The target, a DUF4279 domain-containing protein from Bacteroidota, poses a mixed chemical problem: its strands display greasy and aromatic side chains among acidic ones. A nanobody must cover the former without stranding the latter away from water or hydrogen-bond partners. Every structure here, and every gain, loss or tie, is computed rather than measured.

Target: MKYQNLYIDFEPSWETYNKVTEIIGRIPQKHEKSEFDETNEPSTWWLQLLEDEENDIYVDFINVFMDLLEPKFDKLKNIGIEKENILIWLVYEYEQQCALGFNPKELERLGKNGIALNIDCHERRK

Starting nanobody: QVQLVESGGGLVQPGRSLRLSCAASGYSIEYYIMAWYRQAPGKQRELVASITWRSNAVYADSVKGRFTISRDNGKNTVYLQMNSLKPEDTAVYYCNVFNSDYWGQGTQVTVSS

Predicted structure:
């Protein structure tokens, strides 16, 4: 299974959280810290692309997330969100072999914007 | 081997302070969210504080204003400064890497007169 996540961090604020939702134009994943009561302010906003289906459809998540982000960088900066606040994260639970490849253009796109990519790749236990 | 080692717990009187440390090895914490949890006897483990890779921190209401989470990526270490300790803060405190099964062994904090 592959989980392709976009994370944006910020000083804790429901106002900032809601502004990020408006700027990005996508419904975020539920805040994992929801076990705090509703007065706790979030410090992260995150979006997950759909998990790979059994049909093994490739999701070009770097370009998908960068397409979302690039037209929004100025608006994000206006609310105090810099590119260093952005993290793209792949969690790859593999069964037999973890095989990953990235084309040079998508890697260049990340590097030019100073946006980090995390990869957490581990074997699924049966 | 990934290891998280908590330290700094102890027995203290109410109103005193402790500083917990979580030293990570075999794993860089640089681009990870780090958290402190605690578990009191007979209770569920609860989130105390978390800190993002840019040092943006969130706290449980019960500790807000008294506890401060911080990180030093150069030392690969996360801290929990615990001020104005109360008996209800008595628990085993655990360090955790968010989105992982990596947990420390825990350090006991006991607040009693």
């Amino acid at each position: 299974m592959k989980y392709q996540n976009l994370y944006i961090d910020f000083e804790p604020s429901w106002e900032t959280y809601n502004k990020v939702t408006e700027i990005i134009g996508r419904i975020p994943q539920k805040h994992e810290k929801s076990e705090f009561d509703e007065t706790n302010e979030p410090s992260t906003w995150w979006l997950q692309l759909l998990e790979d289906e059994e049909n093994d459809i490739y999701v070009d998540f770097i370009n998908v997330f960068m397409d979302l982000l690039e037209p929004k960088f100025d608006k994000l900066k206006n609310i105090g969100i810099e590119k260093e606040n952005i993290l793209i994260w792949l969690v790859y639970e593999y069964e037999q072999q973890c095989a990953l490849g990235f084309n040079p253009k998508e890697l260049e796109r990340l590097g030019k914007n100073g946006i980090a990519l995390n990869i957490d790749c581990h074997e699924r236990r049966k | 081997q990934v290891q998280l080692v908590e330290s700094g717990g102890g027995l203290v009187q109410p109103g005193r302070s402790l500083r917990l440390s979580c030293a990570a090895s075999g794993y860089s914490i640089e681009y990870y969210i780090m958290a402190w949890y605690r578990q009191a006897p007979g209770k569920q483990r609860e989130l105390v504080a978390s800190i993002t890779w840019r040092s943006n921190a969130v706290y449980a209401d019960s500790v807000k204003g008294r506890f401060t989470i911080s990180r030093d990526n150069g030392k690969n270490t996360v801290y929990l400064q615990m001020n104005s300790l109360k008996p209800e803060d008595t628990a085993v405190y655990y360090c955790n890497v968010f989105n992982s099964d990596y947990w420390g062994q825990g350090t006991q904090v006991t607040v009693s007169s």

Numbering is sequential along each chain, not by an antibody scheme. Swaps are always in the binder, and each trial is compared with the parent, the best design so far.

## Trial 1

Problem: Binder Tyr31 and Tyr32 (CDR1) cover target Leu87, Ala116 and Trp89, while Trp53 (CDR2) lies against target Tyr7, Asp9, Asn85 and Leu87. What does Y31Q+Y32M+W53V do?

Solution: Predicted binding is greatly reduced. No reliable pose emerges, perhaps because three aromatic surfaces vanish together.

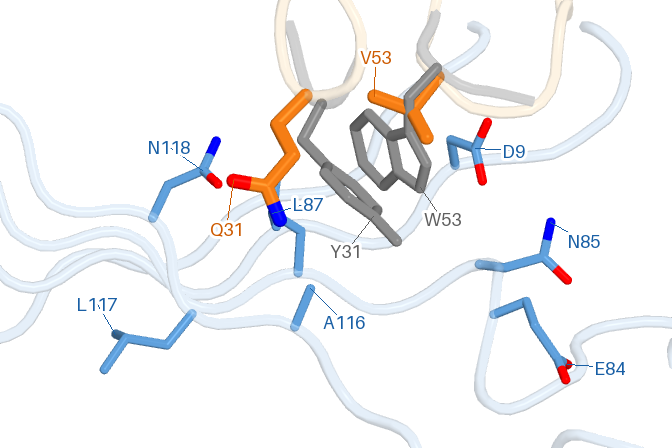
W53V and Y31Q on the parent's pose near target Asp9, Leu87 and Asn118, with old side chains gray, new ones orange and target residues blue. These views use one predicted model apiece and draw its polar contacts as dashes; a bond that most other predictions lack is treated as absent in the text.

## Trial 2

Problem: Besides touching target Leu87 and Ala116, Tyr31 hydrogen-bonds through its backbone to target Asn118. How does Y31L fare?

Solution: Predicted binding is essentially unchanged, and the parent stays. Leucine keeps only the backbone bond, suggesting that the ring is dispensable.

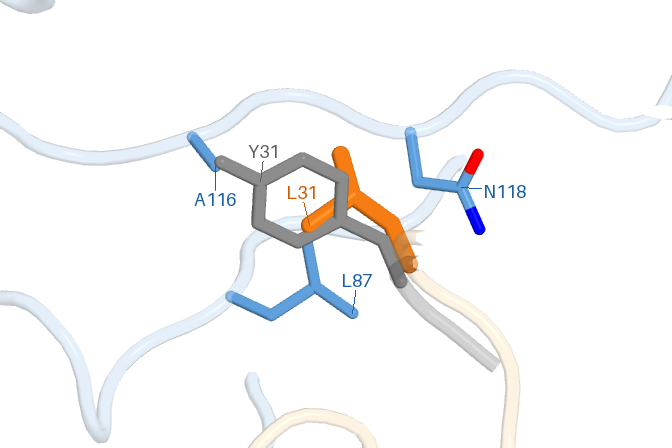
Y31L beside target Leu87, Ala116 and Asn118.

## Trial 3

Problem: In CDR2, Trp53 hydrogen-bonds to target Glu84's backbone, Asn56 bonds to target Asp9 and Glu11, and Tyr59 grazes target Phe36. What follows from W53Y+N56W+Y59F?

Solution: The set is predicted to be very harmful. Placement becomes uncertain; a bulky indole may not fit Asn56's polar niche.

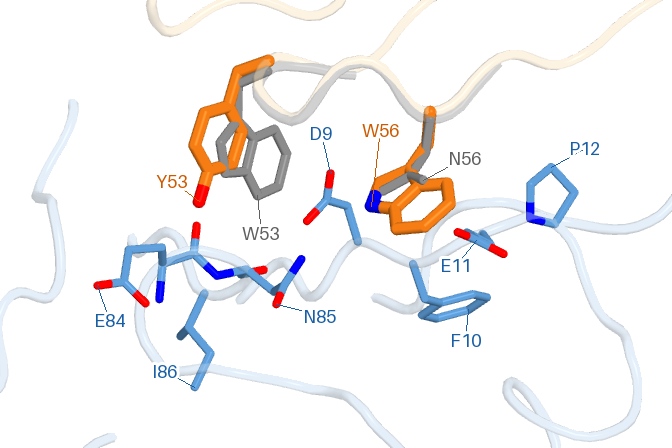
W53Y and N56W on the parent's pose, near target Asp9, Glu11 and Glu84.

## Trial 4

Problem: In CDR2, Ser50 has no steady partner, Thr52 hydrogen-bonds to target Asp9, and Trp53 reaches target Leu87. What about S50E+T52H+W53Q?

Solution: It underperforms in silico, with no dependable pose. Losing the hydroxyl or the indole could be responsible.

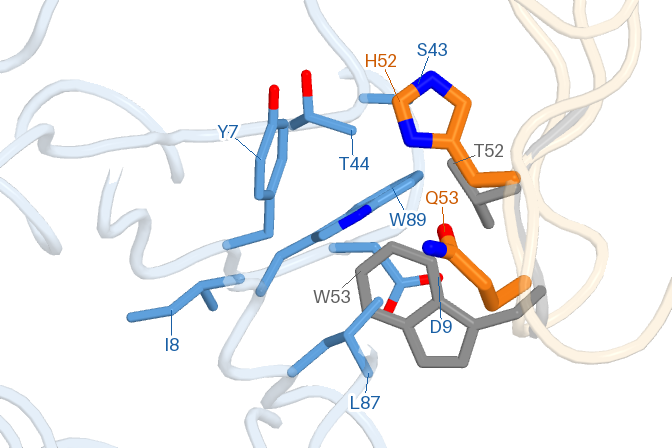
W53Q and T52H on the parent's pose, near target Tyr7, Asp9 and Leu87.

## Trial 5

Problem: Arg54 (CDR2) meets target Asp9, Glu84 and Asn85; Val58 meets target Pro12, Phe36 and Ser43; Phe98 (CDR3) meets target Glu32. What does R54L+V58Y+F98D do?

Solution: It is expected to reduce affinity sharply. The pose is unresolved, and removing a positive charge while adding a negative one probably suits this acidic surface poorly.

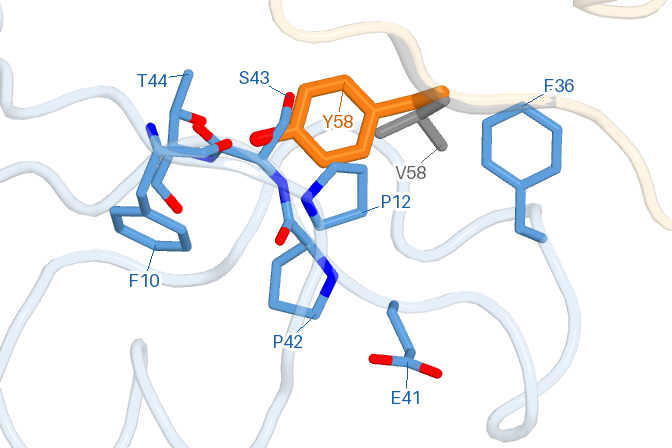
V58Y on the parent's pose, near target Pro12, Phe36 and Ser43.

## Trial 6

Problem: Ile33 (CDR1) brushes target Thr44, while Thr52 and Arg54 engage target Asp9. How does I33K+T52V+R54E fare?

Solution: It is predicted to be strongly deleterious. No trustworthy complex forms; plausibly Asp9 loses a hydroxyl partner and repels the new glutamate.

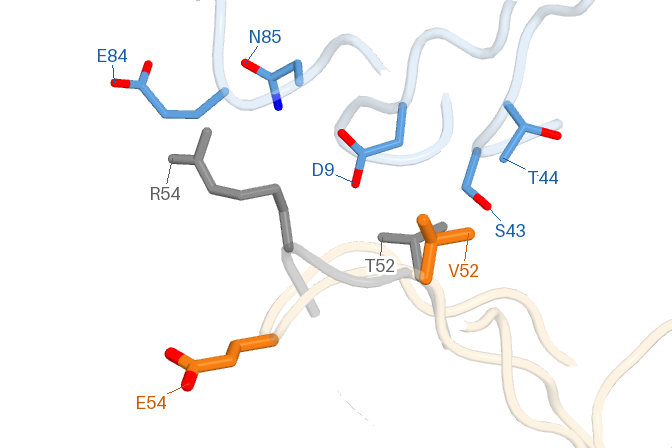
T52V and R54E on the parent's pose, near target Asp9 and Glu84.

## Trial 7

Problem: Tyr32 rests against target Trp89, and Tyr102 (CDR3) has no steady partner. What follows from Y32S+Y102H?

Solution: The pair outperforms in silico and becomes the parent. Ser32 merely grazes target Asn118, His102 remains unengaged, and Trp53 adds target Ile86. A smaller residue 32 may let the loops settle, though neither swap is isolated.

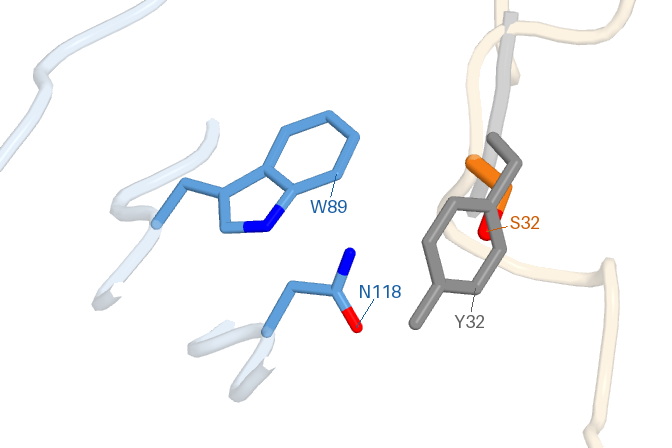
Y32S beside target Trp89 and Asn118.

## Trial 8

Problem: Arg54 lies against target Asp9 and Glu84, and Asn99 (CDR3) hydrogen-bonds to target Tyr7. What about R54H+N99V?

Solution: Predicted binding is reduced. Yet His54 hydrogen-bonds to Asp9, and Val99 touches target Tyr7 and Trp89. Losing arginine's charge or asparagine's bond may outweigh these gains.

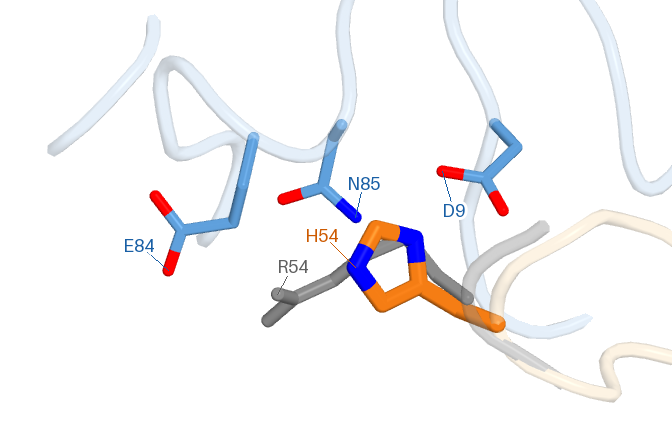
R54H beside target Asp9, Glu84 and Asn85.

## Trial 9

Problem: Trp53 spans target Tyr7, Asp9 and Asn85 through Leu87, bonding to Glu84's backbone. What does W53F do?

Solution: The swap is predicted to be harmful. Phenylalanine keeps most contacts but loses Tyr7 and the hydrogen bond, so the indole's reach and NH probably both matter.

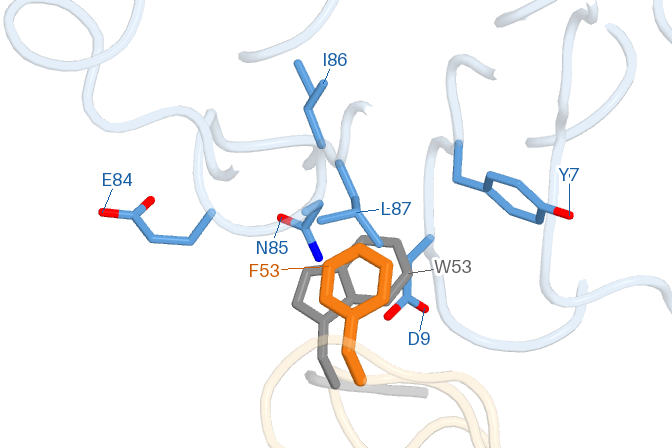
W53F among target Tyr7, Glu84 and Leu87.

## Trial 10

Problem: Ser32 skims target Asn118, and Trp53 holds its patch around target Leu87. How does S32H+W53F fare?

Solution: It underperforms badly in silico, without a settled pose. Since W53F alone costs less, histidine likely adds a penalty, perhaps through crowding.

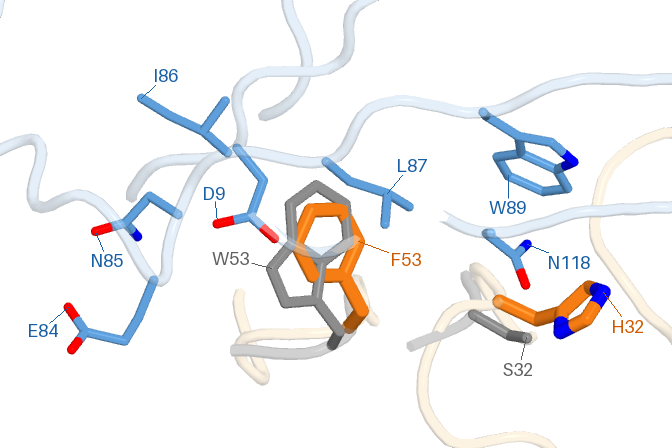
W53F and S32H near target Leu87, Trp89 and Asn118.

## Trial 11

Problem: Tyr31 and Trp53 share target Leu87, and Arg54 adjoins target Asp9 and Glu84. What follows from Y31D+W53F+R54K?

Solution: A large predicted loss of affinity results, and docking is uncertain. Aspartate beside greasy Leu87 may compound the cost of W53F.

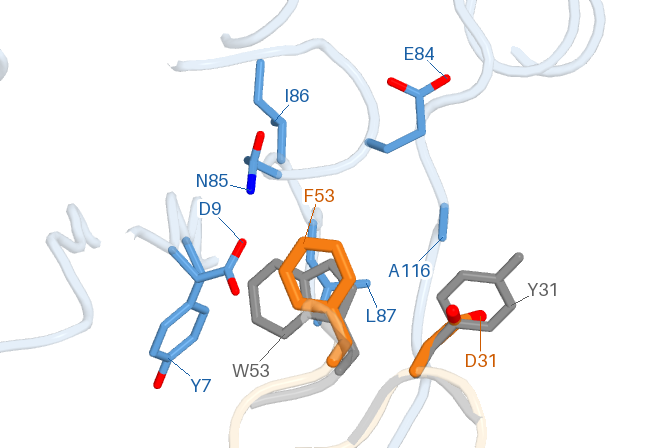
W53F and Y31D on the parent's pose, near target Glu84, Leu87 and Ala116.

## Trial 12

Problem: Tyr31 covers target Leu87 and Ala116, Ala57 (CDR2) brushes target Pro12, and Ser100 (CDR3) brushes target Asp120. What about Y31L+A57T+S100A?

Solution: Predicted binding is improved, and all three carry forward. Leu31 touches target Leu87 and Asn118 and makes a backbone bond to target Trp89, which Ser32 now contacts. Ala100 sits against Asp120, while Thr57 stays peripheral. Y31L alone was neutral earlier, so its companions or the new background probably matter.

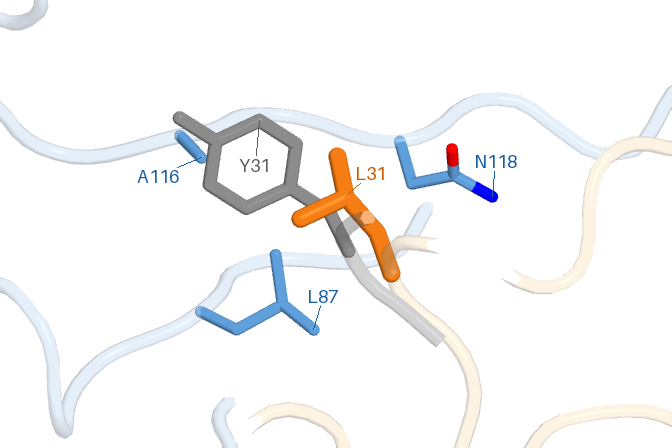
Y31L beside target Leu87, Ala116 and Asn118.

## Trial 13

Problem: Ser32 touches target Trp89, and Thr52 hydrogen-bonds to target Asp9. What does S32D+T52K do?

Solution: The pair is predicted to be severely deleterious. No credible pose remains; lysine complements Asp9 in charge but may be too long, and aspartate may be poorly hydrated against Trp89.

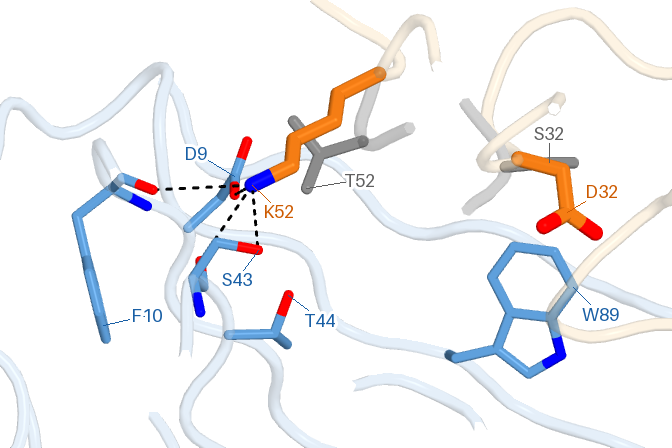
T52K and S32D near target Asp9 and Trp89.

## Trial 14

Problem: Arg54 flanks target Asp9 and Glu84, while Phe98 now nestles against target Tyr7 and Trp46. How does R54Y+F98Y fare?

Solution: Predicted binding is much reduced. Tyr54 retains only Glu84, and Tyr98 leaves both rings to graze target His31. The added hydroxyl may not fit, though the lost charge could also contribute.

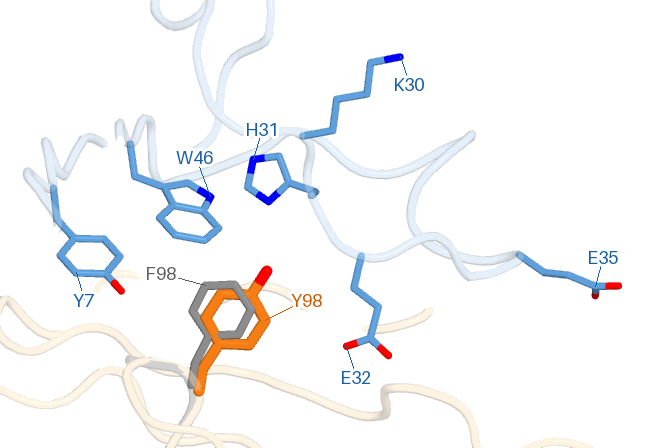
F98Y near target Tyr7, His31 and Trp46.

## Trial 15

Problem: Trp53 combines broad contact, from target Tyr7 to Leu87, with a bond to target Glu84's backbone. What follows from W53R?

Solution: It is expected to reduce affinity drastically. Arginine keeps the bond but loses the packing; the pose shifts, parting Phe98 from Tyr7 and breaking Asn56's bond to target Asp9. Hydrogen bonding alone apparently cannot replace the ring.

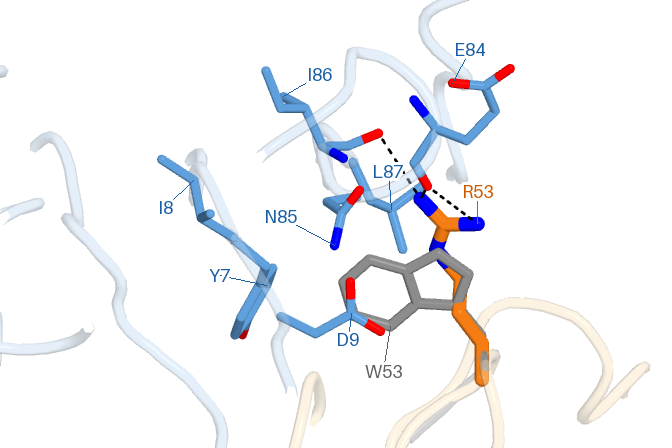
W53R among target Tyr7, Glu84 and Leu87.

## Trial 16

Problem: Tyr27 (CDR1) contacts target Trp89 and hydrogen-bonds to target Asp120. What about Y27Q?

Solution: The swap is predicted to be beneficial and joins the parent. Gln27 bonds instead to target Ile119's backbone, and Leu31 gains target Ala116. A flexible amide may suit this strand better than a ring.

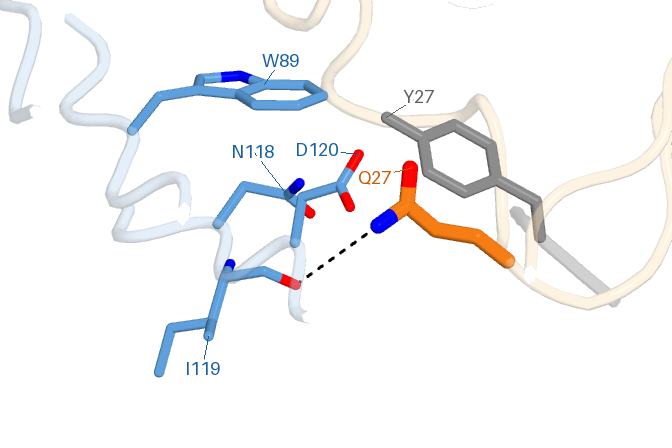
Y27Q beside target Trp89, Ile119 and Asp120.

## Trial 17

Problem: Thr52 touches and bonds to target Asp9, Tyr59's backbone bonds to target Asn40, and Phe98 meets target Tyr7 and Trp46. What does T52S+Y59D+F98L do?

Solution: It underperforms heavily in silico. Both hydrogen bonds survive, but Ser52 loses its packing, Leu98 has no steady partner, and residues 31 and 32 release target Trp89. Lost nonpolar contact is a likely cause.

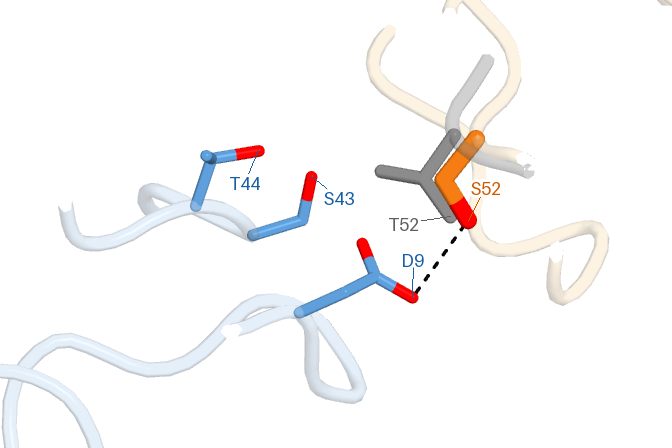
T52S beside target Asp9, Ser43 and Thr44.

## Trial 18

Problem: Leu31 covers target Leu87, Ala116 and Asn118, and Phe98 adjoins target Tyr7 and Trp46. How does L31I+F98K fare?

Solution: The pair is predicted to be highly harmful. Ile31 retains only Asn118, Lys98 turns to a salt bridge with target Glu32, and residues 32, 99 and 100 lose target Trp89. The ion pair seemingly cannot repay the lost packing.

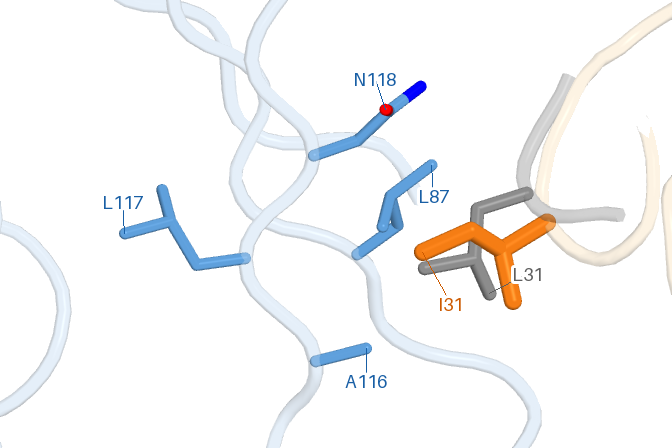
L31I beside target Leu87, Ala116 and Asn118.

## Trial 19

Problem: Trp53 and Phe98 both touch target Tyr7, while Asp101 (CDR3) has no steady partner. What follows from W53Q+F98H+D101Y?

Solution: Predicted binding is steeply reduced. The binder cannot be reliably placed, plausibly because two hydrophobic anchors turn polar.

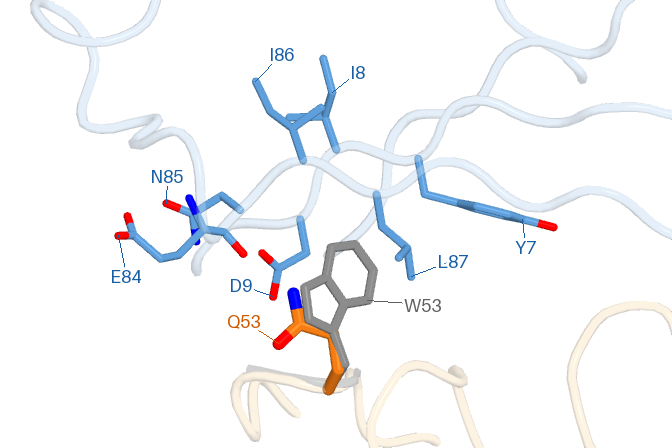
W53Q on the parent's pose, near target Tyr7, Asp9 and Leu87.

## What this target wants

The best design, from trial 16, carries Y27Q+Y31L+Y32S+A57T+S100A+Y102H. It far outperforms the start in silico, with a confidently modelled interface.

Final nanobody: QVQLVESGGGLVQPGRSLRLSCAASGQSIELSIMAWYRQAPGKQRELVASITWRSNTVYADSVKGRFTISRDNGKNTVYLQMNSLKPEDTAVYYCNVFNADHWGQGTQVTVSS

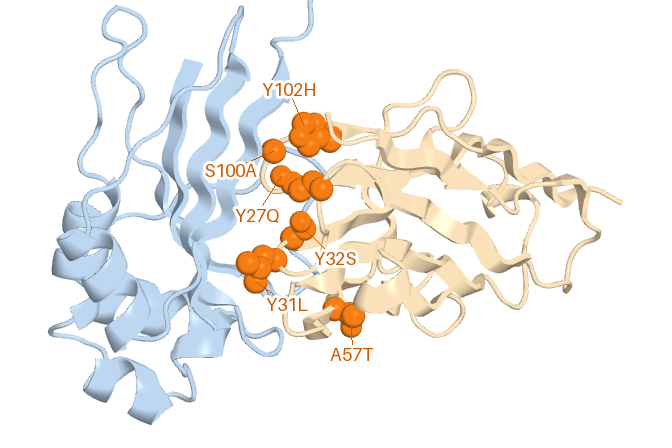
The final complex, target pale blue and binder pale orange, with changed side chains as orange spheres.

The predictions favor tryptophan at binder position 53, offering both a broad face and a hydrogen bond to target Glu84's backbone. They also favor Thr52, Arg54 and Asn56 around target Asp9, and Phe98 against target Tyr7 and Trp46, although these were only changed in combinations.

Near target Trp89, the preferred set is leucine at binder position 31, small residues at 32 and 100, and asparagine at 99. Gln27 bonds to target Ile119's backbone, and His102 ends up bonding to target Asp120.

The modelled results argue against replacing Trp53 or Phe98, enlarging Thr52, or putting acids at binder positions 31, 32 or 54. Above all, they discourage trading close hydrophobic contact for an appealing charge pair.